Researcher: The target is the cadherin domain of human Cadherin-23: NSSEYSVAITELAQVGFALPLFIQVVDKDENLGLNSMFEVYLVGNNSHHFIISPTSVQGKADIRIRVAIPLDYETVDRYDFDLFANESVPDHVGYAKVKITLINENDNRPIF
The starting nanobody, numbered sequentially along its chain, is: QVQLQESGGGLVQPGGSLRLSCIASGRLSGIVAMGWFRQVPGKERTFVSGIVWDNDSPYYVNSVKGRFTISRDRAKNTVYLQMNSLKPEDTAVYYCAAKDQYEESNYWGQGTQVTVSS

Modeller: All structures and outcomes here are model predictions, not experimental measurements.

Researcher: What does Y59P+E103Q do to the nanobody?

Modeller: Predicted affinity decreases. In the starting design, binder Tyr59 lies against target Leu21 and hydrogen-bonds to the backbone of target Pro20, while the backbone of binder Glu103 bonds to target Arg64. The mutant cannot be placed reliably. Proline lacks tyrosine's hydroxyl and may distort the strand, though either mutation could be responsible.

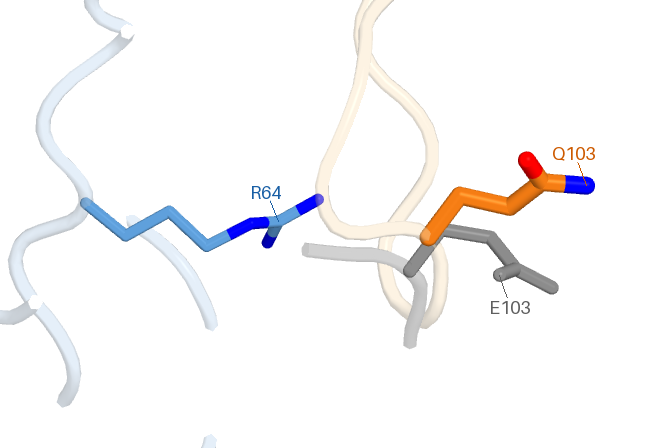
E103Q beside target Arg64, with the old side chain gray, the new one orange and the target blue. Throughout, dashed lines are the polar contacts of just the one model drawn; the text counts only contacts that most of the models share.

Researcher: And G35D+Y102W?

Modeller: It is predicted to weaken binding severely. Binder Gly35 in CDR1 only grazes target Phe22, as Tyr102 in CDR3 does target Arg66. There is no dependable pose for the mutant, but aspartate may force bulk and charge into a tight space beside the phenyl ring.

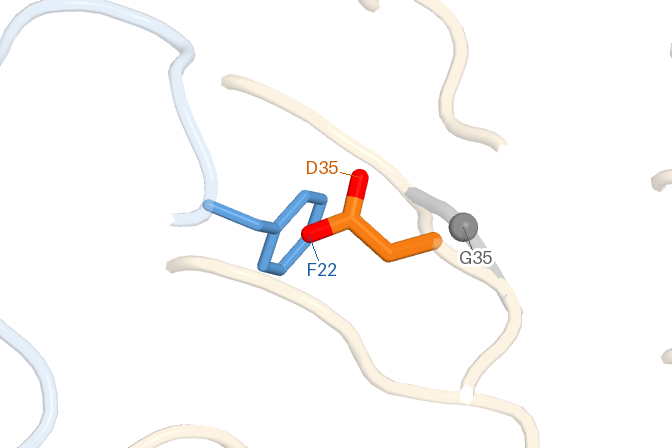
G35D near target Phe22, overlaid on the earlier pose.

Researcher: How does A98V+E104L fare?

Modeller: This pair is predicted to impair binding. Binder residue 98 skims target Phe22 either way. Leucine gives up binder Glu104's salt bridge to target Arg66 and its backbone bond to target Arg64, which also loses hydrogen bonds from binder Ser105 and Asn106. Binder Gln101 gains bonds to the target backbone at Gly16 and Ala18, apparently too little compensation.

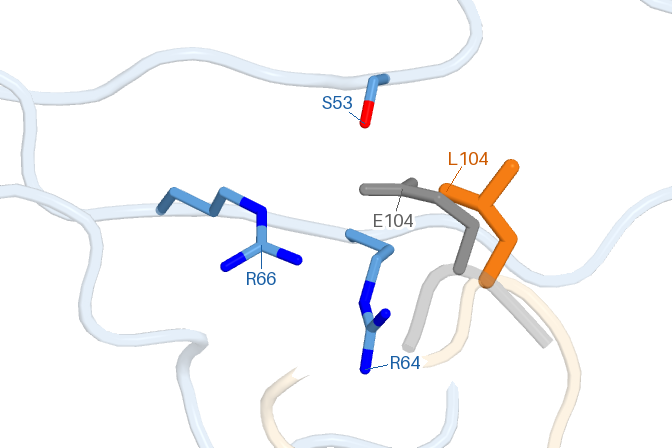
E104L with target Ser53, Arg64 and Arg66.

Researcher: What about A98G+D100R+Y102K?

Modeller: Predicted affinity falls, so the starting design remains the incumbent. The mutated residues lose their light contacts with target Phe22, Arg64 and Arg66. The pose shifts, and binder Gln101, Ser105 and Asn106 lose hydrogen bonds to those arginines. A more positive CDR3 plausibly suits this basic surface poorly.

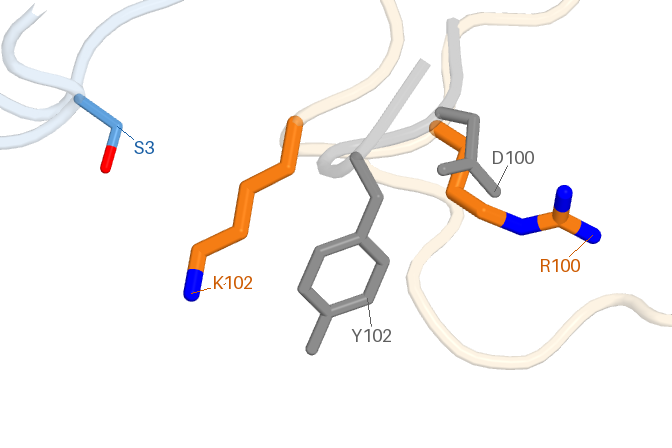
D100R+Y102K with target Ser3, the old binder overlaid on the new pose.

Researcher: What happens with K99I+E104D?

Modeller: Predicted affinity increases, and this becomes the incumbent. Binder Lys99 touches target Phe22 and bonds to the Leu21 backbone, but holds a positive charge near target Arg64. Isoleucine trades that bond for packing against target Pro20, Leu21, Phe22 and Arg64. Binder Asp104 retains the salt bridge to target Arg66, though not the backbone bond to Arg64. Better packing and less repulsion probably outweigh the losses, even with binder Glu44 now near the like-charged target Glu30.

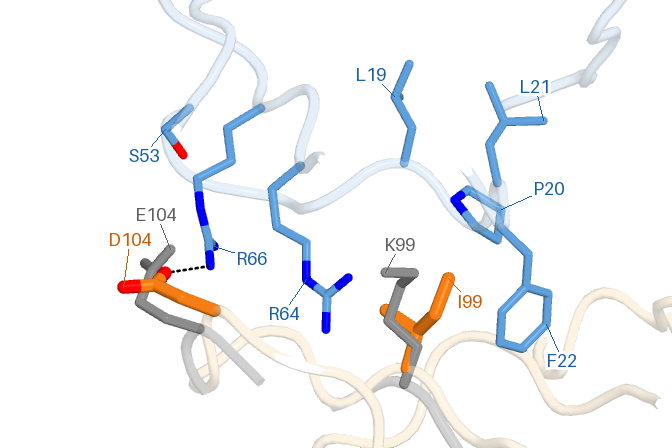
K99I+E104D with target Leu19 through Phe22, Arg64 and Arg66.

Researcher: And I99V+D100E?

Modeller: The mutant is predicted to weaken binding. Binder Val99 still meets target Phe22 and Arg64 but no longer packs against Pro20 and Leu21. Binder residue 100 just brushes target Arg64 as either acid, so the shorter hydrophobic side chain seems the likelier cause.

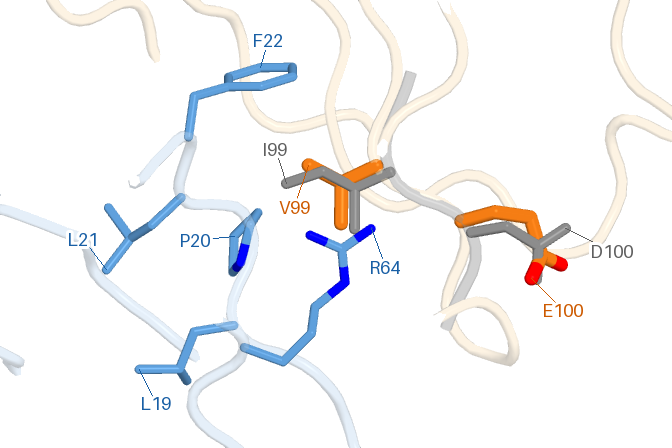
I99V+D100E with target Leu19 through Phe22 and Arg64.

Researcher: How about V52T+D100S+Q101E?

Modeller: Predicted affinity decreases. Like the residues they replace, binder Thr52 rests on target Pro20, Ser100 grazes target Arg64, and Glu101 bonds through its backbone to target Arg66. These unchanged contacts do not explain the result.

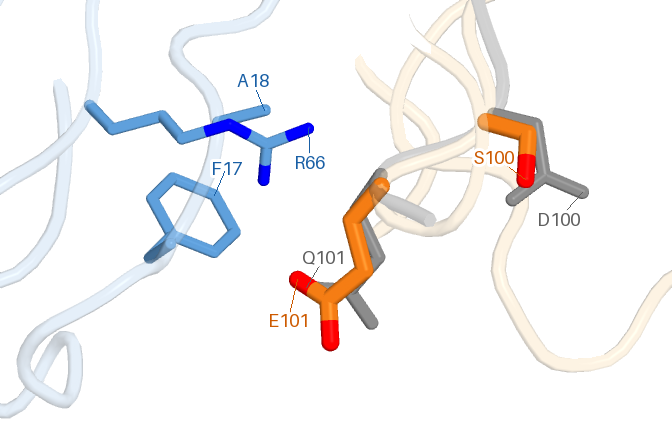
Q101E+D100S with target Phe17, Ala18 and Arg66.

Researcher: What does V52Y+A98L+Q101D do?

Modeller: It is predicted to impair binding greatly. In the incumbent, Val52 sits against target Pro20, Ala98 lies at the edge of target Phe22, and the Gln101 backbone bonds to target Arg66. The larger tyrosine and leucine might not fit, but the mutant's placement is too uncertain to tell.

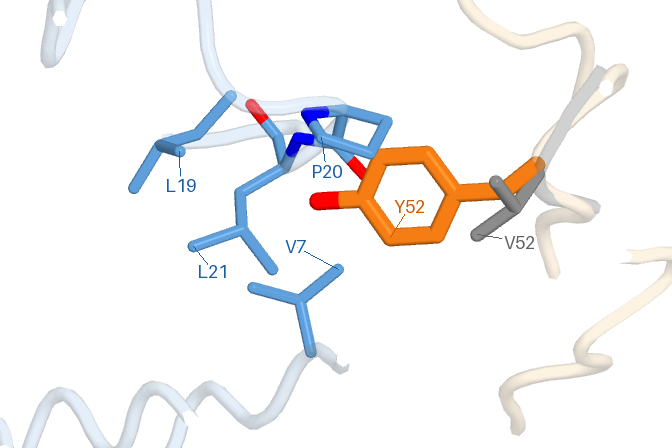
V52Y overlaid on the earlier pose, with target Val7 and Leu19 through Leu21.

Researcher: And G35Y+I99W+E103R?

Modeller: Predicted affinity drops sharply, with no reliable pose. Binder Gly35 and Ile99 both border target Phe22, where large aromatic rings may collide. Binder Glu103 bonds through its backbone to target Arg64 and Arg66, so reversing its charge could add repulsion.

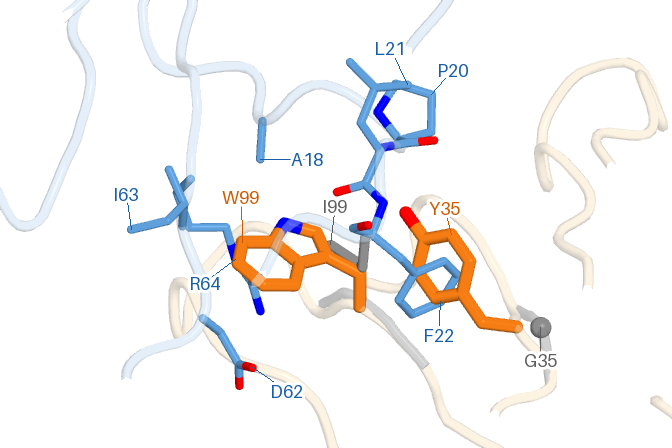
I99W+G35Y overlaid on the earlier pose, with target Pro20 through Phe22 and Asp62 through Arg64.

Researcher: How does V32A+D56G+I99L compare?

Modeller: Predicted affinity is essentially unchanged, and the incumbent stays. Binder Leu99 covers the same target residues as isoleucine, and residue 56 makes no lasting contact either way. Binder Ala32 gives up valine's packing against target Phe17 and Pro20, and binder Glu103 loses its bond to target Arg66. New packing of binder Tyr59 on target Leu21 and binder Gln101 on target Phe17 may offset that.

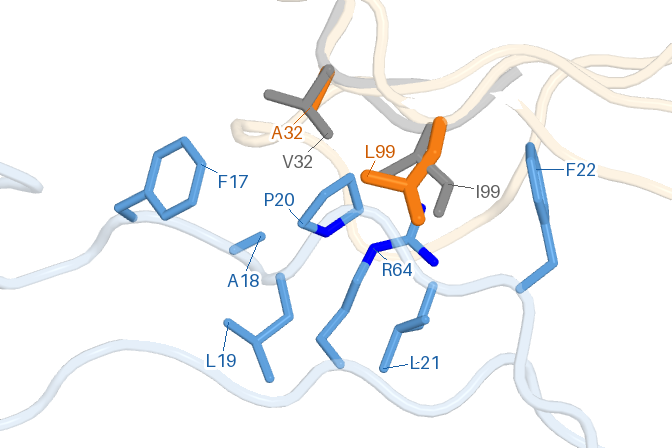
I99L+V32A with target Phe17 through Phe22 and Arg64.

Researcher: What about N55I+A98V+Q101N?

Modeller: It is predicted to strengthen binding, and all three mutations carry forward. Binder Ile55 packs against target Ala8, which asparagine hardly reaches. Binder Asn101 keeps the backbone bond to target Arg66 while adding contact with target Phe17 and a hydrogen bond to the Ala18 backbone. Both changes plausibly help, whereas binder Val98 still only skims target Phe22.

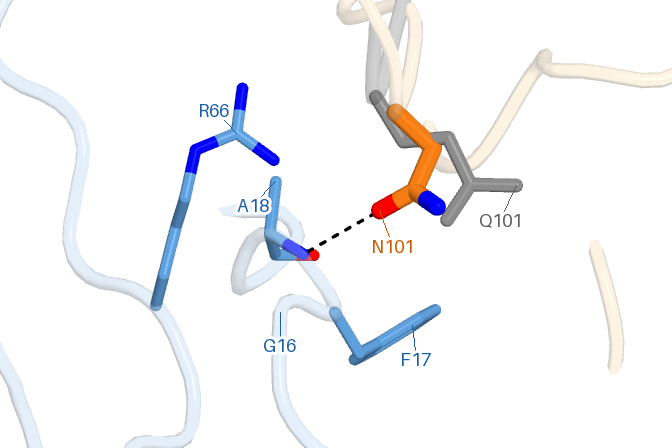
Q101N with target Gly16, Phe17, Ala18 and Arg66.

Researcher: And G50Y+N101S?

Modeller: Predicted affinity decreases steeply. Where glycine scarcely touches the target, binder Tyr50 packs against target Pro20 and Phe22 and bonds to the Pro20 backbone. However, binder framework residues Phe37, Glu44 and Phe47 lose their packing on target Gln24, Val26 and Phe22, respectively. Binder Ser101 also gives up target Phe17 and Ala18. The tyrosine may gain its contacts by displacing others.

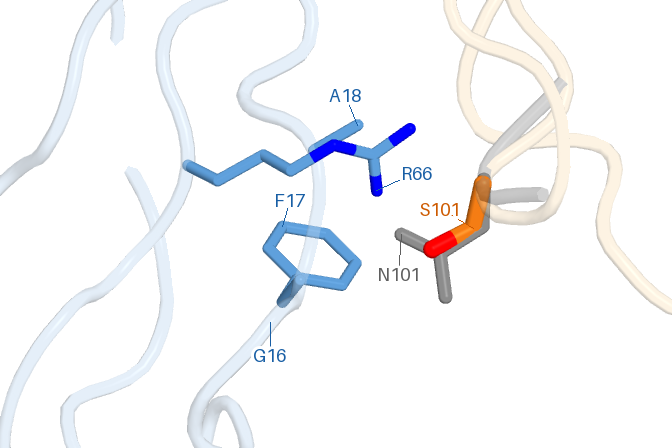
N101S with target Gly16, Phe17, Ala18 and Arg66.

Researcher: What happens with D54R+A97L+D100P?

Modeller: This combination is predicted to weaken binding drastically, and it has no trustworthy pose. Binder Ala97 already fits against target Phe22, so leucine may crowd it. Binder Asp54 and Asp100 only brush target Thr10 and Arg64, respectively, but proline could also bend CDR3 out of shape.

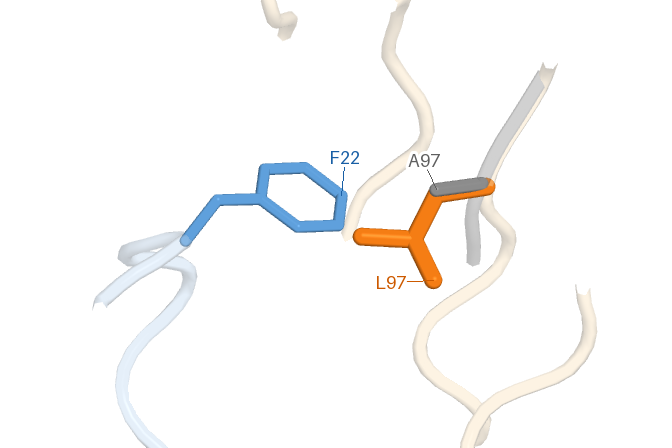
A97L beside target Phe22, overlaid on the earlier pose.

Researcher: How about V52N+D56N+Y102A?

Modeller: The mutant is predicted to improve binding and becomes the incumbent. Binder Asn52 preserves valine's packing on target Pro20 and adds a hydrogen bond to the backbone of target Ala8, which valine's side chain cannot make. Binder residue 56 still lacks steady contact, and residue 102 remains marginal to target Arg66. The new bond is the likeliest explanation, though V52N is not tested alone.

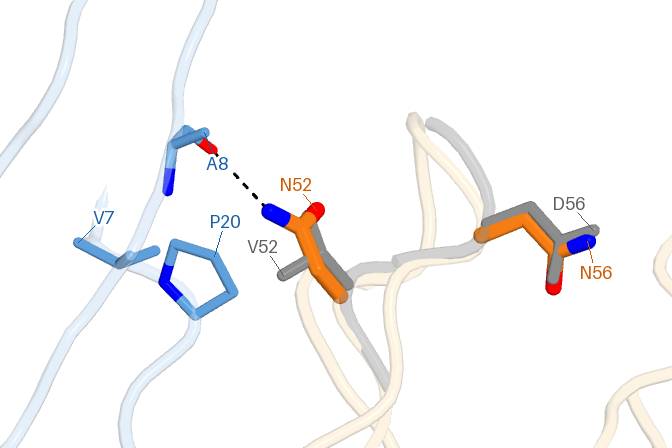
V52N+D56N with target Val7, Ala8 and Pro20.

Researcher: What does Y59F+N106S do?

Modeller: Predicted affinity declines. Lacking the hydroxyl, binder Phe59 loses the bond to the target Pro20 backbone and leans on Phe22 instead. Binder Ser106 keeps bonding to target Arg64 and, through its backbone, to target Asp62. It loses asparagine's side-chain bond to Asp62 and its packing there and on Phe22. Backbone bonding to target Arg64 also shifts from binder Glu103 and Ser105 to Asp104. Either mutation could account for the decline.

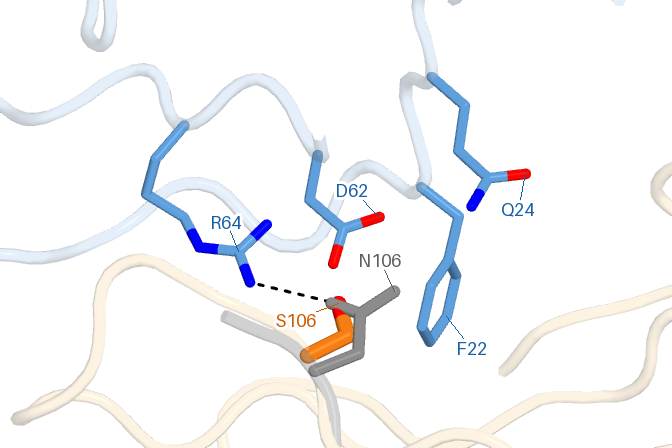
N106S with target Phe22, Gln24, Asp62 and Arg64.

Researcher: And G50L+D104Y?

Modeller: The pair is predicted to impair binding severely. With no credible pose, the reasons are inferred: leucine adds bulk where binder Gly50 borders target Phe22, and tyrosine cannot reproduce binder Asp104's salt bridge to target Arg66.

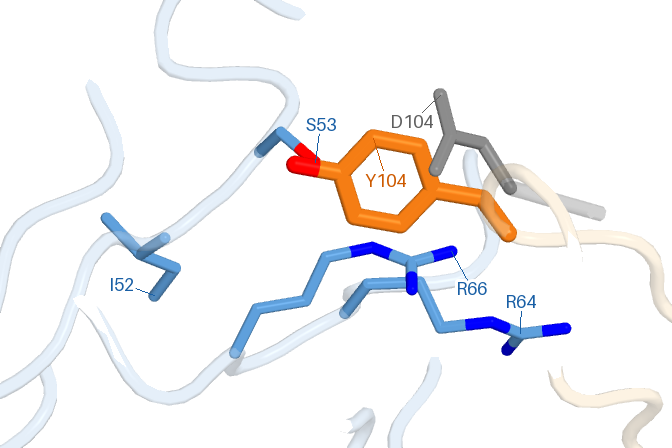
D104Y overlaid on the earlier pose, with target Ile52, Ser53, Arg64 and Arg66.

Researcher: How does G35Y+G50R+N101E fare?

Modeller: Predicted affinity falls sharply, and the mutant's placement is unresolved. Both binder glycines adjoin target Phe22, so crowding is again plausible. Glutamate also lacks the amide donor that binder Asn101 offers to the backbone of target Ala18.

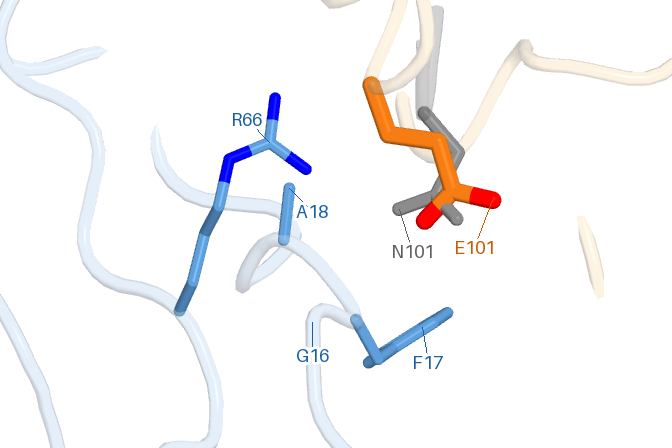
N101E overlaid on the earlier pose, with target Gly16 through Ala18 and Arg66.

Researcher: Which design is best overall?

Modeller: The incumbent carrying V52N+N55I+D56N+A98V+K99I+Q101N+Y102A+E104D has a confidently modelled interface and far higher predicted affinity than the start. Its sequence is: QVQLQESGGGLVQPGGSLRLSCIASGRLSGIVAMGWFRQVPGKERTFVSGINWDINSPYYVNSVKGRFTISRDRAKNTVYLQMNSLKPEDTAVYYCAVIDNAEDSNYWGQGTQVTVSS

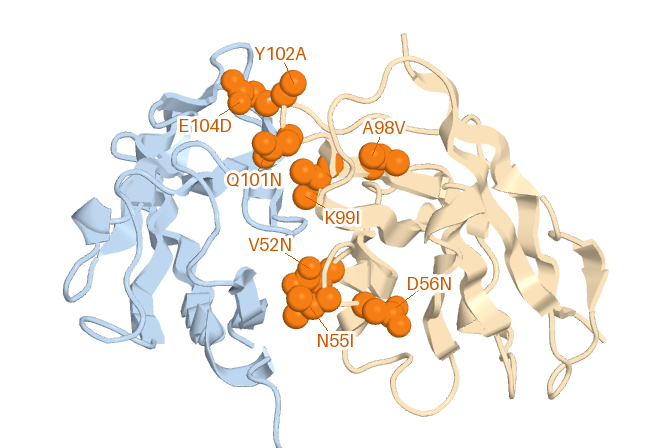
The final complex, with the target pale blue, the binder pale orange and side chains that differ from the start as orange spheres.

Researcher: What does this target want from a binder?

Modeller: The predictions favor a snug hydrophobic fit around the target loop from Phe17 to Phe22. Binder Val32, Ala33, Phe37, Phe47 and Ala97 supply it, along with isoleucine or perhaps leucine at 99. Nearby, they favor binder Asn52, Tyr59 and Asn101 for hydrogen bonds to the target backbone, and a hydrophobic residue 55 against target Ala8 and Ile103.

Along the target strand bearing Asp62, Arg64 and Arg66, they favor preserved CDR3 backbone bonds, an acid at binder position 104 and asparagine at 106.

Because the mutations come in groups, individual blame is tentative. Still, the predictions argue against replacing binder Gly35 or Gly50, enlarging Ala97, putting valine or tryptophan at 99, or adding positive charge to CDR3.